Mutating a nanobody against thioredoxin

The target is thioredoxin, a small redox protein with a Trp-Cys-Gly-Pro-Cys active site, and the binder is a 124-residue nanobody. Every structure and every effect on binding described here is predicted by computation, not measured.

Target sequence: MGATKQTTDATFEQDVLKNDKPVLVDFWAPWCGPCKAVAPILDEIAQQYDGIEVIKLNTDENPMTSAKYGITGIPTLNVYVNGEVVKTLVGALPKPKLVRELQDYLA

Starting design: QVQLQESGGGLEQAGDSLRLSCAASGLDFDTYGFGWFRQAPGKEREFVAYIFGEAGSTYYTNSVKGRFTISRDNAKNTVYLQMNSLKPEDTAVYYCARAQYYGLFIAAEYYGYWGQGTQVTVSS

Backbone model:
């Protein structure tokens, strides 16, 4: 089982920007139905692929990071490599499409 | 293609209620969410309310929470905005819009289909 982690405004730099691996950050909120629909797909990806970290950020509790990266819709997925956003995926996507979009960052 | 047609706007007194309707035609009424936006003269179009799914997620801008209710009738392919306790600052053209992504979105750029708008004017 791949474990998704949570991060916060206070921990984002260490968890995401200074991570040695590509990091997929899931911007979500508890009241967001589509966010809940994509969560098990992200868990599966975290379990199946060791080359990427999957980290969740609750946008209600962490408004500074959401604002910094211009998050105006959820779910939004950002891929970070060496502290830079290299890919953004908007909306909940089915697993085959999501894996296809992320393939350059998976192990 | 999805086409959206708002109705129900008008002139109201402060404290009154009004219900806006948005008739959607086209396929896939259930897959994507719908939002109401409004634009007052000289201002940017702003998010008001969002609904996704039959009994799904709703979300409201803070200034309308507790006063406005977004709802939907799948049999009629219609989205509603019930506006209670109207205030003069609610005066605007109200637009219905359908999102083009699966999610909840407060920025207009994520909406691919828009109605023509219906005027709501609230006098004191």
């Amino acid at each position: 089982m791949g474990a998704t982690k949570q991060t916060t405004d206070a921990t984002f730099e260490q968890d995401v920007l200074k991570n040695d691996k590509p990091v997929l950050v899931d911007f979500w909120a508890p009241w967001c139905g589509p966010c809940k629909a994509v969560a098990p797909i992200l868990d599966e990806i975290a379990q199946q692929y060791d080359g990427i970290e999957v980290i969740k950020l609750n946008t209600d509790e962490n408004p500074m990071t959401s604002a910094k990266y211009g998050i105006t819709g959820i779910p939004t997925l950002n891929v970070y490599v060496n502290g830079e956003v290299v890919k953004t995926l908007v909306g909940a996507l089915p697993k085959p499409k999501l894996v296809r979009e992320l393939q350059d960052y998976l192990a | 293609q999805v086409q959206l047609q708002e109705s129900g706007g008008g002139l109201e007194q402060a404290g009154d209620s009004l219900r806006l309707s948005c008739a959607a035609s086209g396929l896939d009424f259930d897959t994507y969410g719908f939002g109401w936006f409004r634009q007052a003269p000289g201002k940017e179009r702003e998010f008001v309310a969002y609904i996704f799914g039959e009994a799904g997620s709703t979300y409201y801008t803070n200034s309308v929470k507790g006063r406005f209710t977004i709802s939907r009738d799948n049999a009629k392919n219609t989205v509603y905005l019930q506006m209670n306790s109207l205030k003069p600052e609610d005066t605007a053209v109200y637009y219905c819009a359908r999102a083009q992504y699966y999610g909840l979105f407060i920025a207009a750029e994520y909406y691919g289909y828009w109605g023509q708008g219906t005027q709501v004017t609230v006098s004191s």

Residues are numbered sequentially along each chain, not by an antibody scheme. The starting design sits on the active-site region through CDR2 and CDR3. In CDR2, Phe52 lies against target Pro34, Tyr59 lies against target Trp31, and Ser57 hydrogen-bonds to the backbone of target Trp31 and Gly33. In CDR3, Tyr102, Leu104 and Ile106 make backbone-to-backbone hydrogen bonds with target Ala92, Ile74 and Thr72, respectively. Tyr101, Phe105 and Tyr110 gather around target Val90, while Ala107 and Tyr110 touch target Thr72.

Each candidate carries mutations in the binder and is built from, and compared with, the reference, meaning the best design so far. At first that is the starting design.

Candidate 1 is Phe105Leu. In the reference, this CDR3 phenylalanine rests on target Gly73 and Val90. Predicted binding is reduced, and the starting design stays as the reference. The model cannot place the variant with confidence, so its contacts are unknown. Glycine leaves the target backbone exposed, and a flat ring may cover that surface better than a branched leucine.

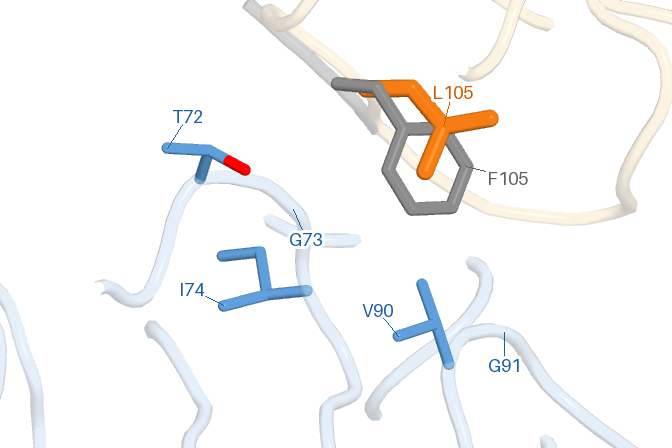
Phe105Leu near target Gly73 and Val90, with the old side chain in gray, the new one in orange and target residues in blue. Each close-up shows one of several predicted models, with close polar atoms joined by dashes; the text goes by what most predictions agree on, which may be fewer bonds.

Candidate 2, Ala107Gly, removes a CDR3 methyl group from a residue that touches target Thr72. Predicted binding is essentially unchanged, and the mutation is not adopted. The pose is too uncertain to read contacts from, but the methyl group appears to contribute little.

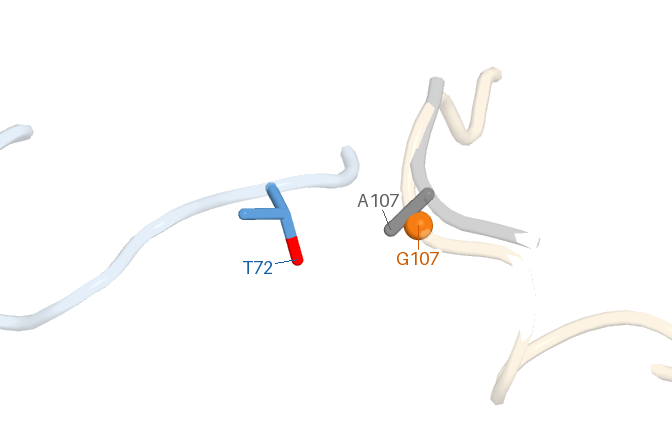
Ala107Gly beside target Thr72.

Candidate 3 is Tyr101Leu/Leu104Phe/Ala107Gly, all in CDR3. Tyr101 contacts target Val90, Leu104 lies on target Trp31 while bonding to the Ile74 backbone, and Ala107 touches target Thr72. Predicted affinity rises, and this becomes the reference. Leu101 and Phe104 keep their predecessors' contacts, Gly107 makes a backbone-to-backbone hydrogen bond with target Thr72, and the binder's Glu109 gains a hydrogen bond to the same threonine. An aromatic ring may suit the broad face of tryptophan, and glycine may let the loop settle closer. The glycine made no clear difference alone, however, and this candidate cannot divide the credit.

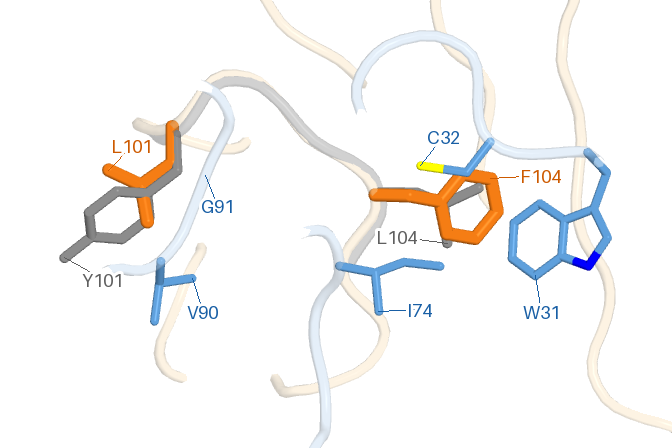
Leu104Phe and Tyr101Leu with target Trp31, Ile74 and Val90.

Candidate 4 is Gly53Ala/Gln100Glu/Tyr110His. Gly53 in CDR2 and Gln100 in CDR3 have no lasting contact with the target, whereas Tyr110 hydrogen-bonds to target Thr72 and leans on it and Val90. The candidate is predicted to bind better, and all three mutations are carried forward. His110 does the same jobs with a smaller polar ring, Ala53 and Glu100 remain out of contact, and the binder's Phe52 now also reaches target Trp31. Alanine might steady CDR2 next to Phe52, but no mutation is isolated here.

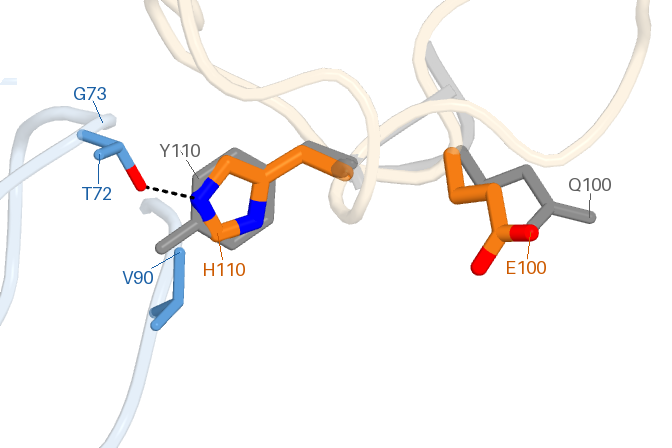
Tyr110His and Gln100Glu, shown with target Thr72, Gly73 and Val90.

Candidate 5, Tyr102Trp, enlarges a CDR3 ring that lies against target Pro34 and Ala92, on a residue whose backbone bonds to Ala92. Predicted affinity stays about level, so the reference keeps tyrosine. Trp102 preserves these interactions and extends to target Ala37 in the helix. There seems to be room for a larger ring, but the added contact brings no evident benefit.

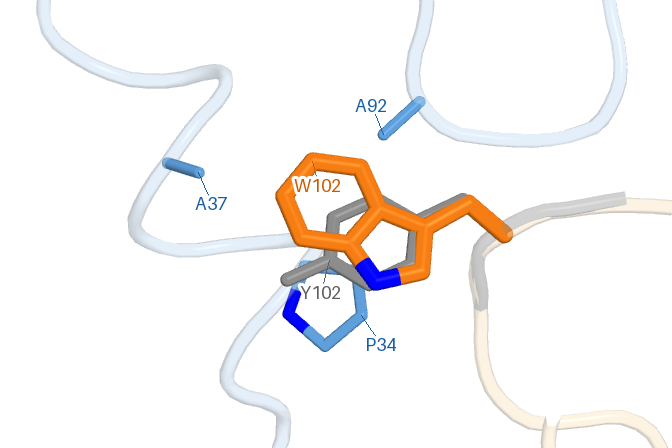
Tyr102Trp against target Pro34, Ala37 and Ala92.

Candidate 6 is Thr31Asp, at a CDR1 position that makes no persistent contact with the target. Predicted binding is improved, and the mutation joins the reference. The binder's Asp31 is also out of contact, so the interface does not explain the gain. An effect on loop shape or overall charge is possible.

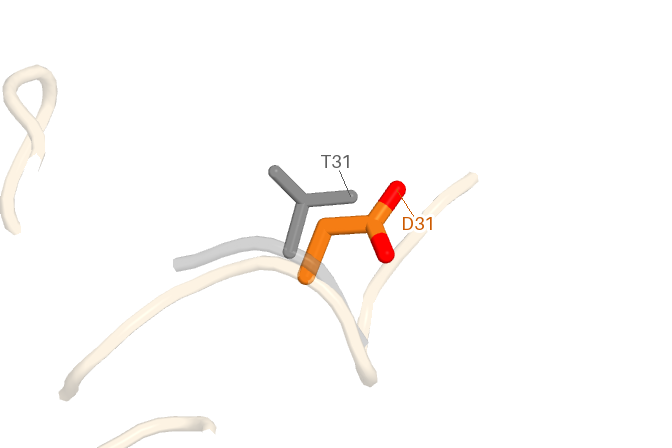
Thr31Asp, with no target residue close enough to be drawn.

Candidate 7, Phe104Leu, restores the starting residue at this CDR3 position. In the reference, Phe104 lies against target Trp31 and Ile74 and bonds to the Ile74 backbone. Predicted affinity falls sharply, and phenylalanine stays. Leu104 has the same partners and the same hydrogen bond, so the difference probably lies in the quality of the fit, with a ring offering tryptophan a broader, flatter surface. This suggests that Leu104Phe contributed to the gain in candidate 3.

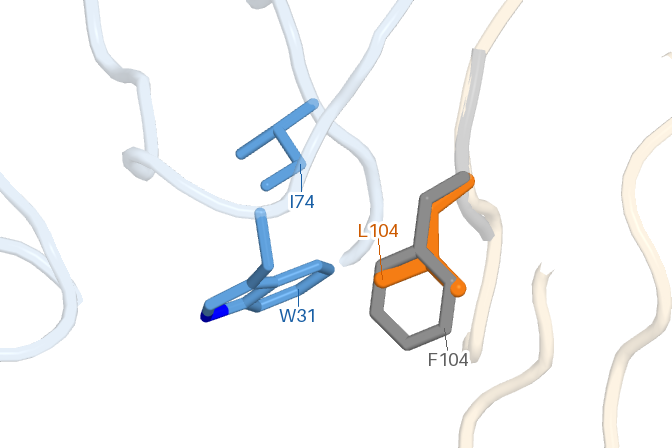
Phe104Leu beside target Trp31 and Ile74.

Candidate 8 is Ala55Gly/Tyr102Asp/Phe104Leu. Ala55 in CDR2 is clear of the target, Tyr102 covers target Pro34 and Ala92, and Phe104 meets target Trp31 and Ile74. This one is predicted to bind worse and is set aside. Gly55 makes no steady contact, while Asp102 and Leu104 keep the earlier partners and backbone bonds. The loss is milder than with Phe104Leu alone, so one or both of the other mutations may compensate in part, though the contacts do not show how. The backbone bond at 102 evidently does not need an aromatic side chain.

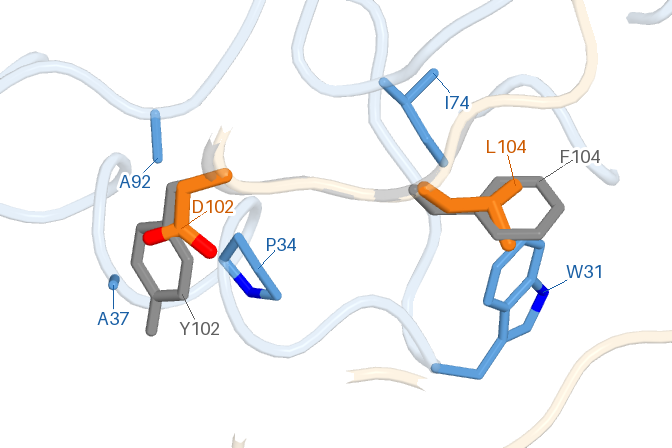
Tyr102Asp and Phe104Leu with target Trp31, Pro34, Ile74 and Ala92.

Candidate 9 is Phe52Gly/Leu101Gln/Phe105Ile. Phe52 in CDR2 sits on target Trp31 and Pro34, Leu101 on target Val90, and Phe105 on target Gly73 and Val90. Predicted binding is greatly reduced, and the reference stands. No reliable pose emerges. Removing two rings and making the leucine position polar probably strips nonpolar cover from both sides of the site, though each mutation's share is unknown.

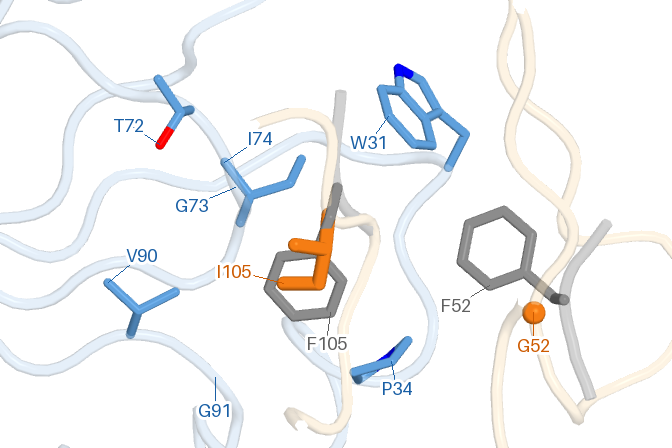
Phe105Ile and Phe52Gly near target Trp31, Pro34, Gly73 and Val90.

Candidate 10 is Ile106Arg. This CDR3 isoleucine presses against target Thr72 and pairs with it through a backbone hydrogen bond. The variant is predicted to bind much worse and is dropped. Its placement is uncertain. Arginine could in principle make the same backbone bond, so the likelier problem is a long, charged side chain where a compact, beta-branched one supported the packing and loop shape.

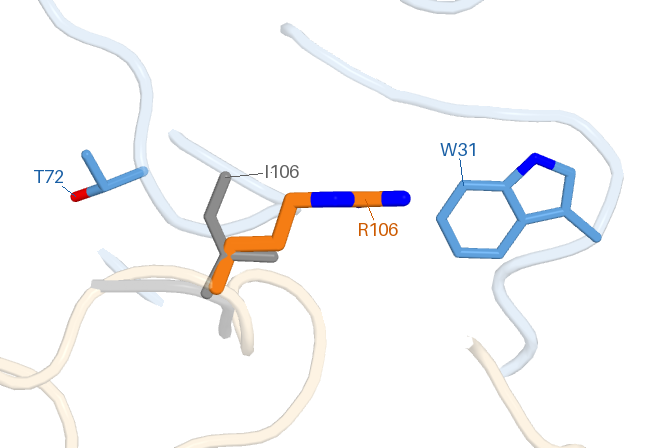
Ile106Arg laid onto the earlier design's pose, with target Trp31 and Thr72.

Candidate 11 is Phe52Tyr/Tyr102Arg/Glu109Asp. Phe52 contacts target Trp31 and Pro34, Tyr102 contacts target Pro34 and Ala92, and Glu109 in CDR3 hydrogen-bonds to target Thr72. Predicted affinity falls a long way, and nothing is kept. The model settles on no dependable pose. A hydroxyl and a positive charge near the nonpolar proline could be costly, and aspartate may be too short to reach the threonine, but these possibilities cannot be separated.

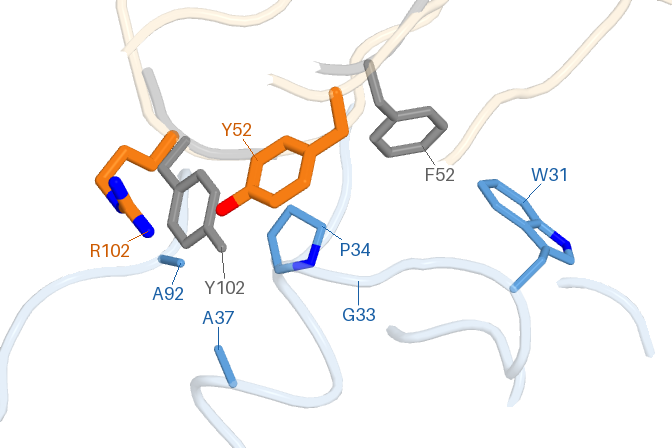
Tyr102Arg and Phe52Tyr around target Trp31, Pro34 and Ala92.

Candidate 12 is Tyr59Val/Phe105Ser/Ile106Phe. Tyr59 in CDR2 rests on target Trp31, Phe105 covers target Gly73 and Val90, and Ile106 packs and bonds with target Thr72. Predicted binding is strongly reduced, leaving the reference in place. The new contacts cannot be assigned with confidence. Valine and serine would cover much less surface than the rings they replace, and a new ring at 106 is unlikely to fill those gaps.

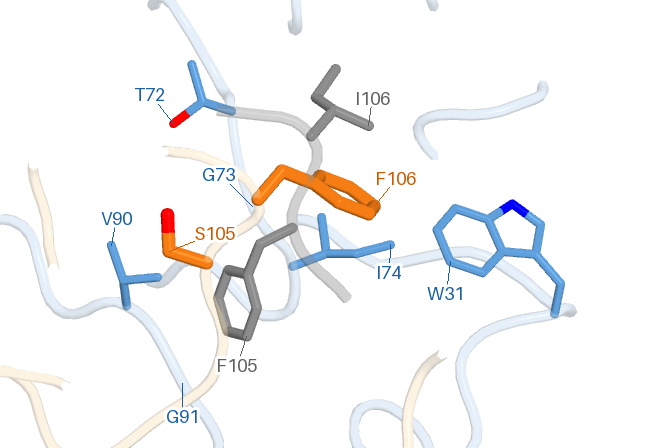
Phe105Ser and Ile106Phe near target Thr72, Gly73 and Val90.

Candidate 13, Tyr102Trp/Phe104Tyr/Phe105Trp, enlarges three CDR3 aromatics. The existing rings meet target Pro34 and Ala92, Trp31 and Ile74, and Gly73 and Val90, respectively. It is predicted to bind far worse and is not retained. There is no trustworthy pose. Since Tyr102Trp was neutral in an earlier reference, suspicion falls on the hydroxyl at 104, the extra bulk at 105, or crowding among the three.

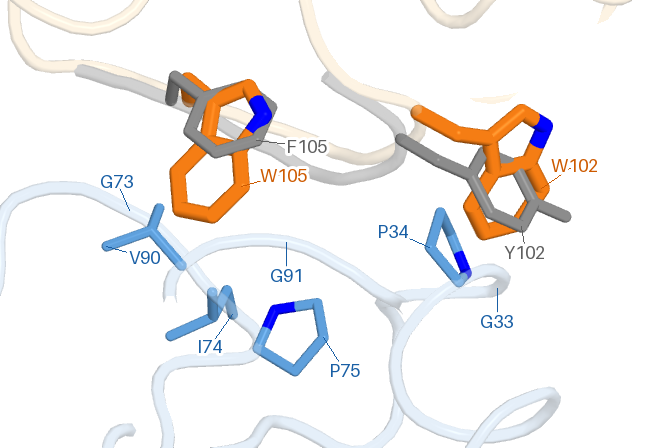
Tyr102Trp and Phe105Trp laid onto the earlier design's pose, with target Pro34, Gly73 and Val90.

Candidate 14 is Tyr59Trp, at the CDR2 position that lies against target Trp31. Predicted affinity falls steeply, so tyrosine remains. Trp59 still touches target Trp31, and the contacts alone do not account for the loss. The larger ring may fit awkwardly beside a tryptophan that the binder's Phe52 and Phe104 also contact.

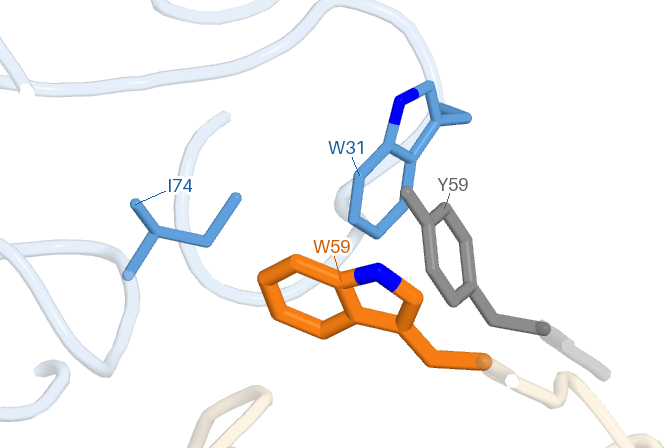
Tyr59Trp with target Trp31 and Ile74.

Candidate 15 is Gly107Leu. The CDR3 glycine makes a backbone-to-backbone hydrogen bond with target Thr72. Predicted binding is much reduced, and glycine is retained. The variant has no well-defined pose. Alanine and glycine were about equivalent in the starting design, which suggests room for a methyl group but not for leucine where the two backbones approach.

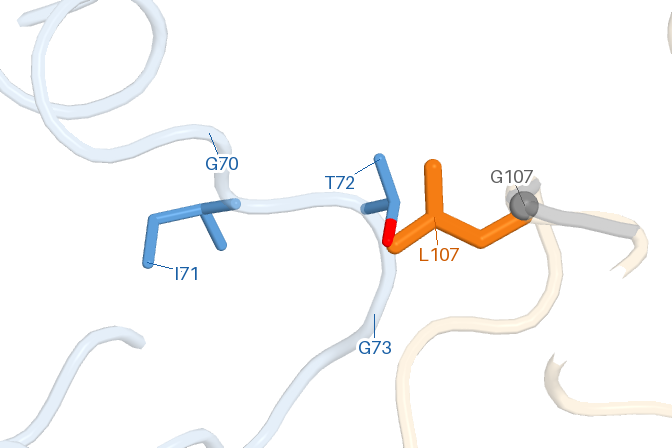
Gly107Leu laid onto the earlier design's pose, beside target residues Gly70 through Gly73.

Candidate 16, Gly107Asp, puts a short acidic side chain on the same residue that bonds to the target Thr72 backbone. It is predicted to bind far worse, and the reference holds. The pose is again unresolved. With both a nonpolar and a charged replacement disfavored, size is the simplest common explanation, although burying a charge could add to the cost.

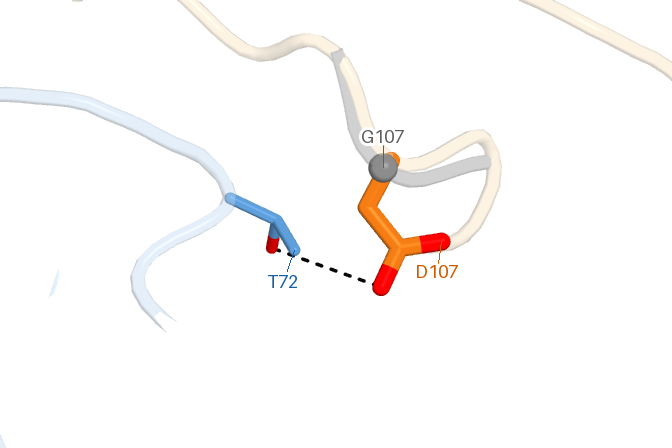
Gly107Asp next to target Thr72.

Candidate 17 is Phe105Tyr/Ile106Tyr/His110Pro. Phe105 lies on target Gly73 and Val90, Ile106 and His110 both pack and hydrogen-bond with target Thr72, and His110 also touches target Val90. Predicted affinity falls markedly, and the mutations are discarded. The model gives no firm placement. Proline lacks histidine's hydrogen-bonding side chain and constrains the backbone, while the tyrosines add bulk and polarity. Any of these could disturb the loop.

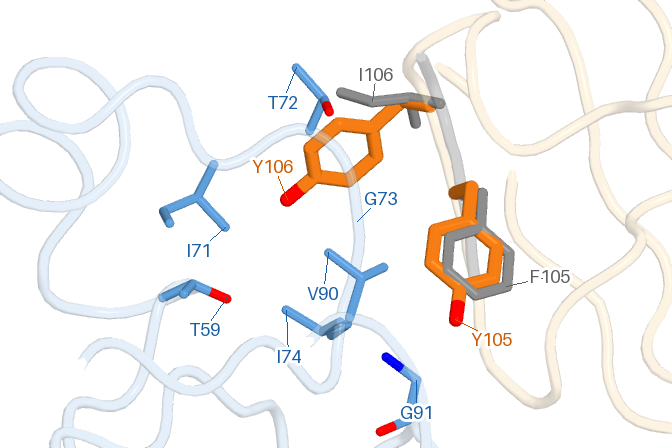
Phe105Tyr and Ile106Tyr among target Thr72, Gly73, Ile74 and Val90.

Candidate 18 is Asp28Thr, at a CDR1 position with no steady target contact. Predicted binding is improved, and this becomes the reference. Thr28 also stays clear of the target, so the contacts offer no explanation. An aspartate helped at binder position 31 and removing one helps here, which argues against a simple rule about net charge.

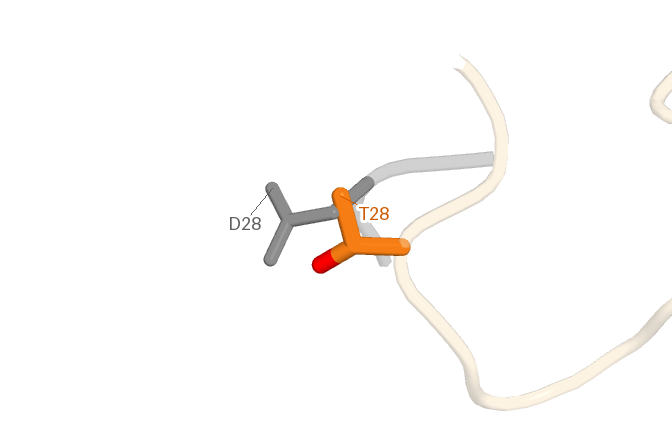
Asp28Thr, with no target residue near enough to be drawn.

Candidate 19 is Phe105Glu, replacing the ring over target Gly73 and Val90 with an acidic side chain. The variant is predicted to bind much worse and is not adopted. Its pose is unreliable. Glutamate would lose the flat packing surface and bring a charge against a largely nonpolar patch, a plausible reason for a heavier loss than leucine caused in the starting design.

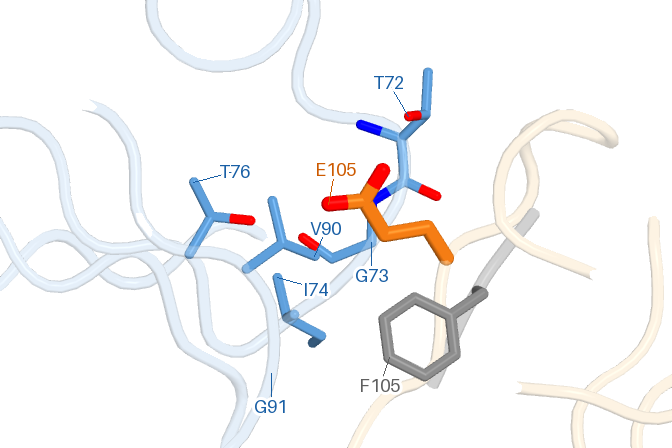
Phe105Glu laid onto the earlier design's pose, near target Gly73, Ile74 and Val90.

The best design overall is candidate 18, which is predicted to bind far better than the start and has a confidently modelled interface. It carries Asp28Thr/Thr31Asp/Gly53Ala/Gln100Glu/Tyr101Leu/Leu104Phe/Ala107Gly/Tyr110His. Its Phe52 contacts target Cys32 as well as Trp31 and Pro34, and Ser57 is no longer among the contacting residues.

Final design: QVQLQESGGGLEQAGDSLRLSCAASGLTFDDYGFGWFRQAPGKEREFVAYIFAEAGSTYYTNSVKGRFTISRDNAKNTVYLQMNSLKPEDTAVYYCARAELYGFFIGAEHYGYWGQGTQVTVSS

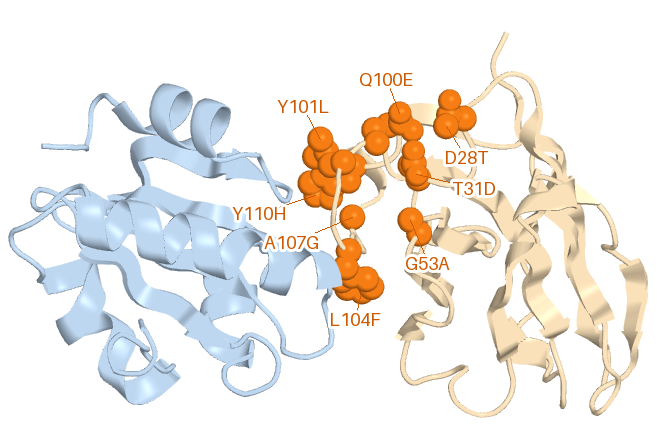
The whole final complex, with the target in pale blue, the binder in pale orange and side chains that differ from the start as orange spheres.

For this target, the predictions favor well-fitted rings on a mostly nonpolar surface, with CDR3 held by backbone hydrogen bonds to target Thr72, Ile74 and Ala92. Binder Phe52, Tyr59 and Phe104 surround target Trp31, and single mutations support phenylalanine over leucine at 104 and tyrosine over tryptophan at 59. Over target Gly73 and Val90, phenylalanine is preferred at 105: leucine and glutamate each reduce predicted binding, as does every combination that changes it. Leu101 provides further nonpolar contact with target Val90, and position 102 accepts tyrosine or tryptophan against target Pro34.

Around target Thr72, the predictions favor a compact Ile106 and a very small residue at 107, with Glu109 and His110 supplying hydrogen bonds, though neither of those two is tested alone. They disfavor arginine at 106, leucine or aspartate at 107, and charge at 105, and they do not reward larger rings merely for reaching more of the target. Thr28 and Asp31 in the binder's CDR1 are also favored, for reasons the contacts do not reveal.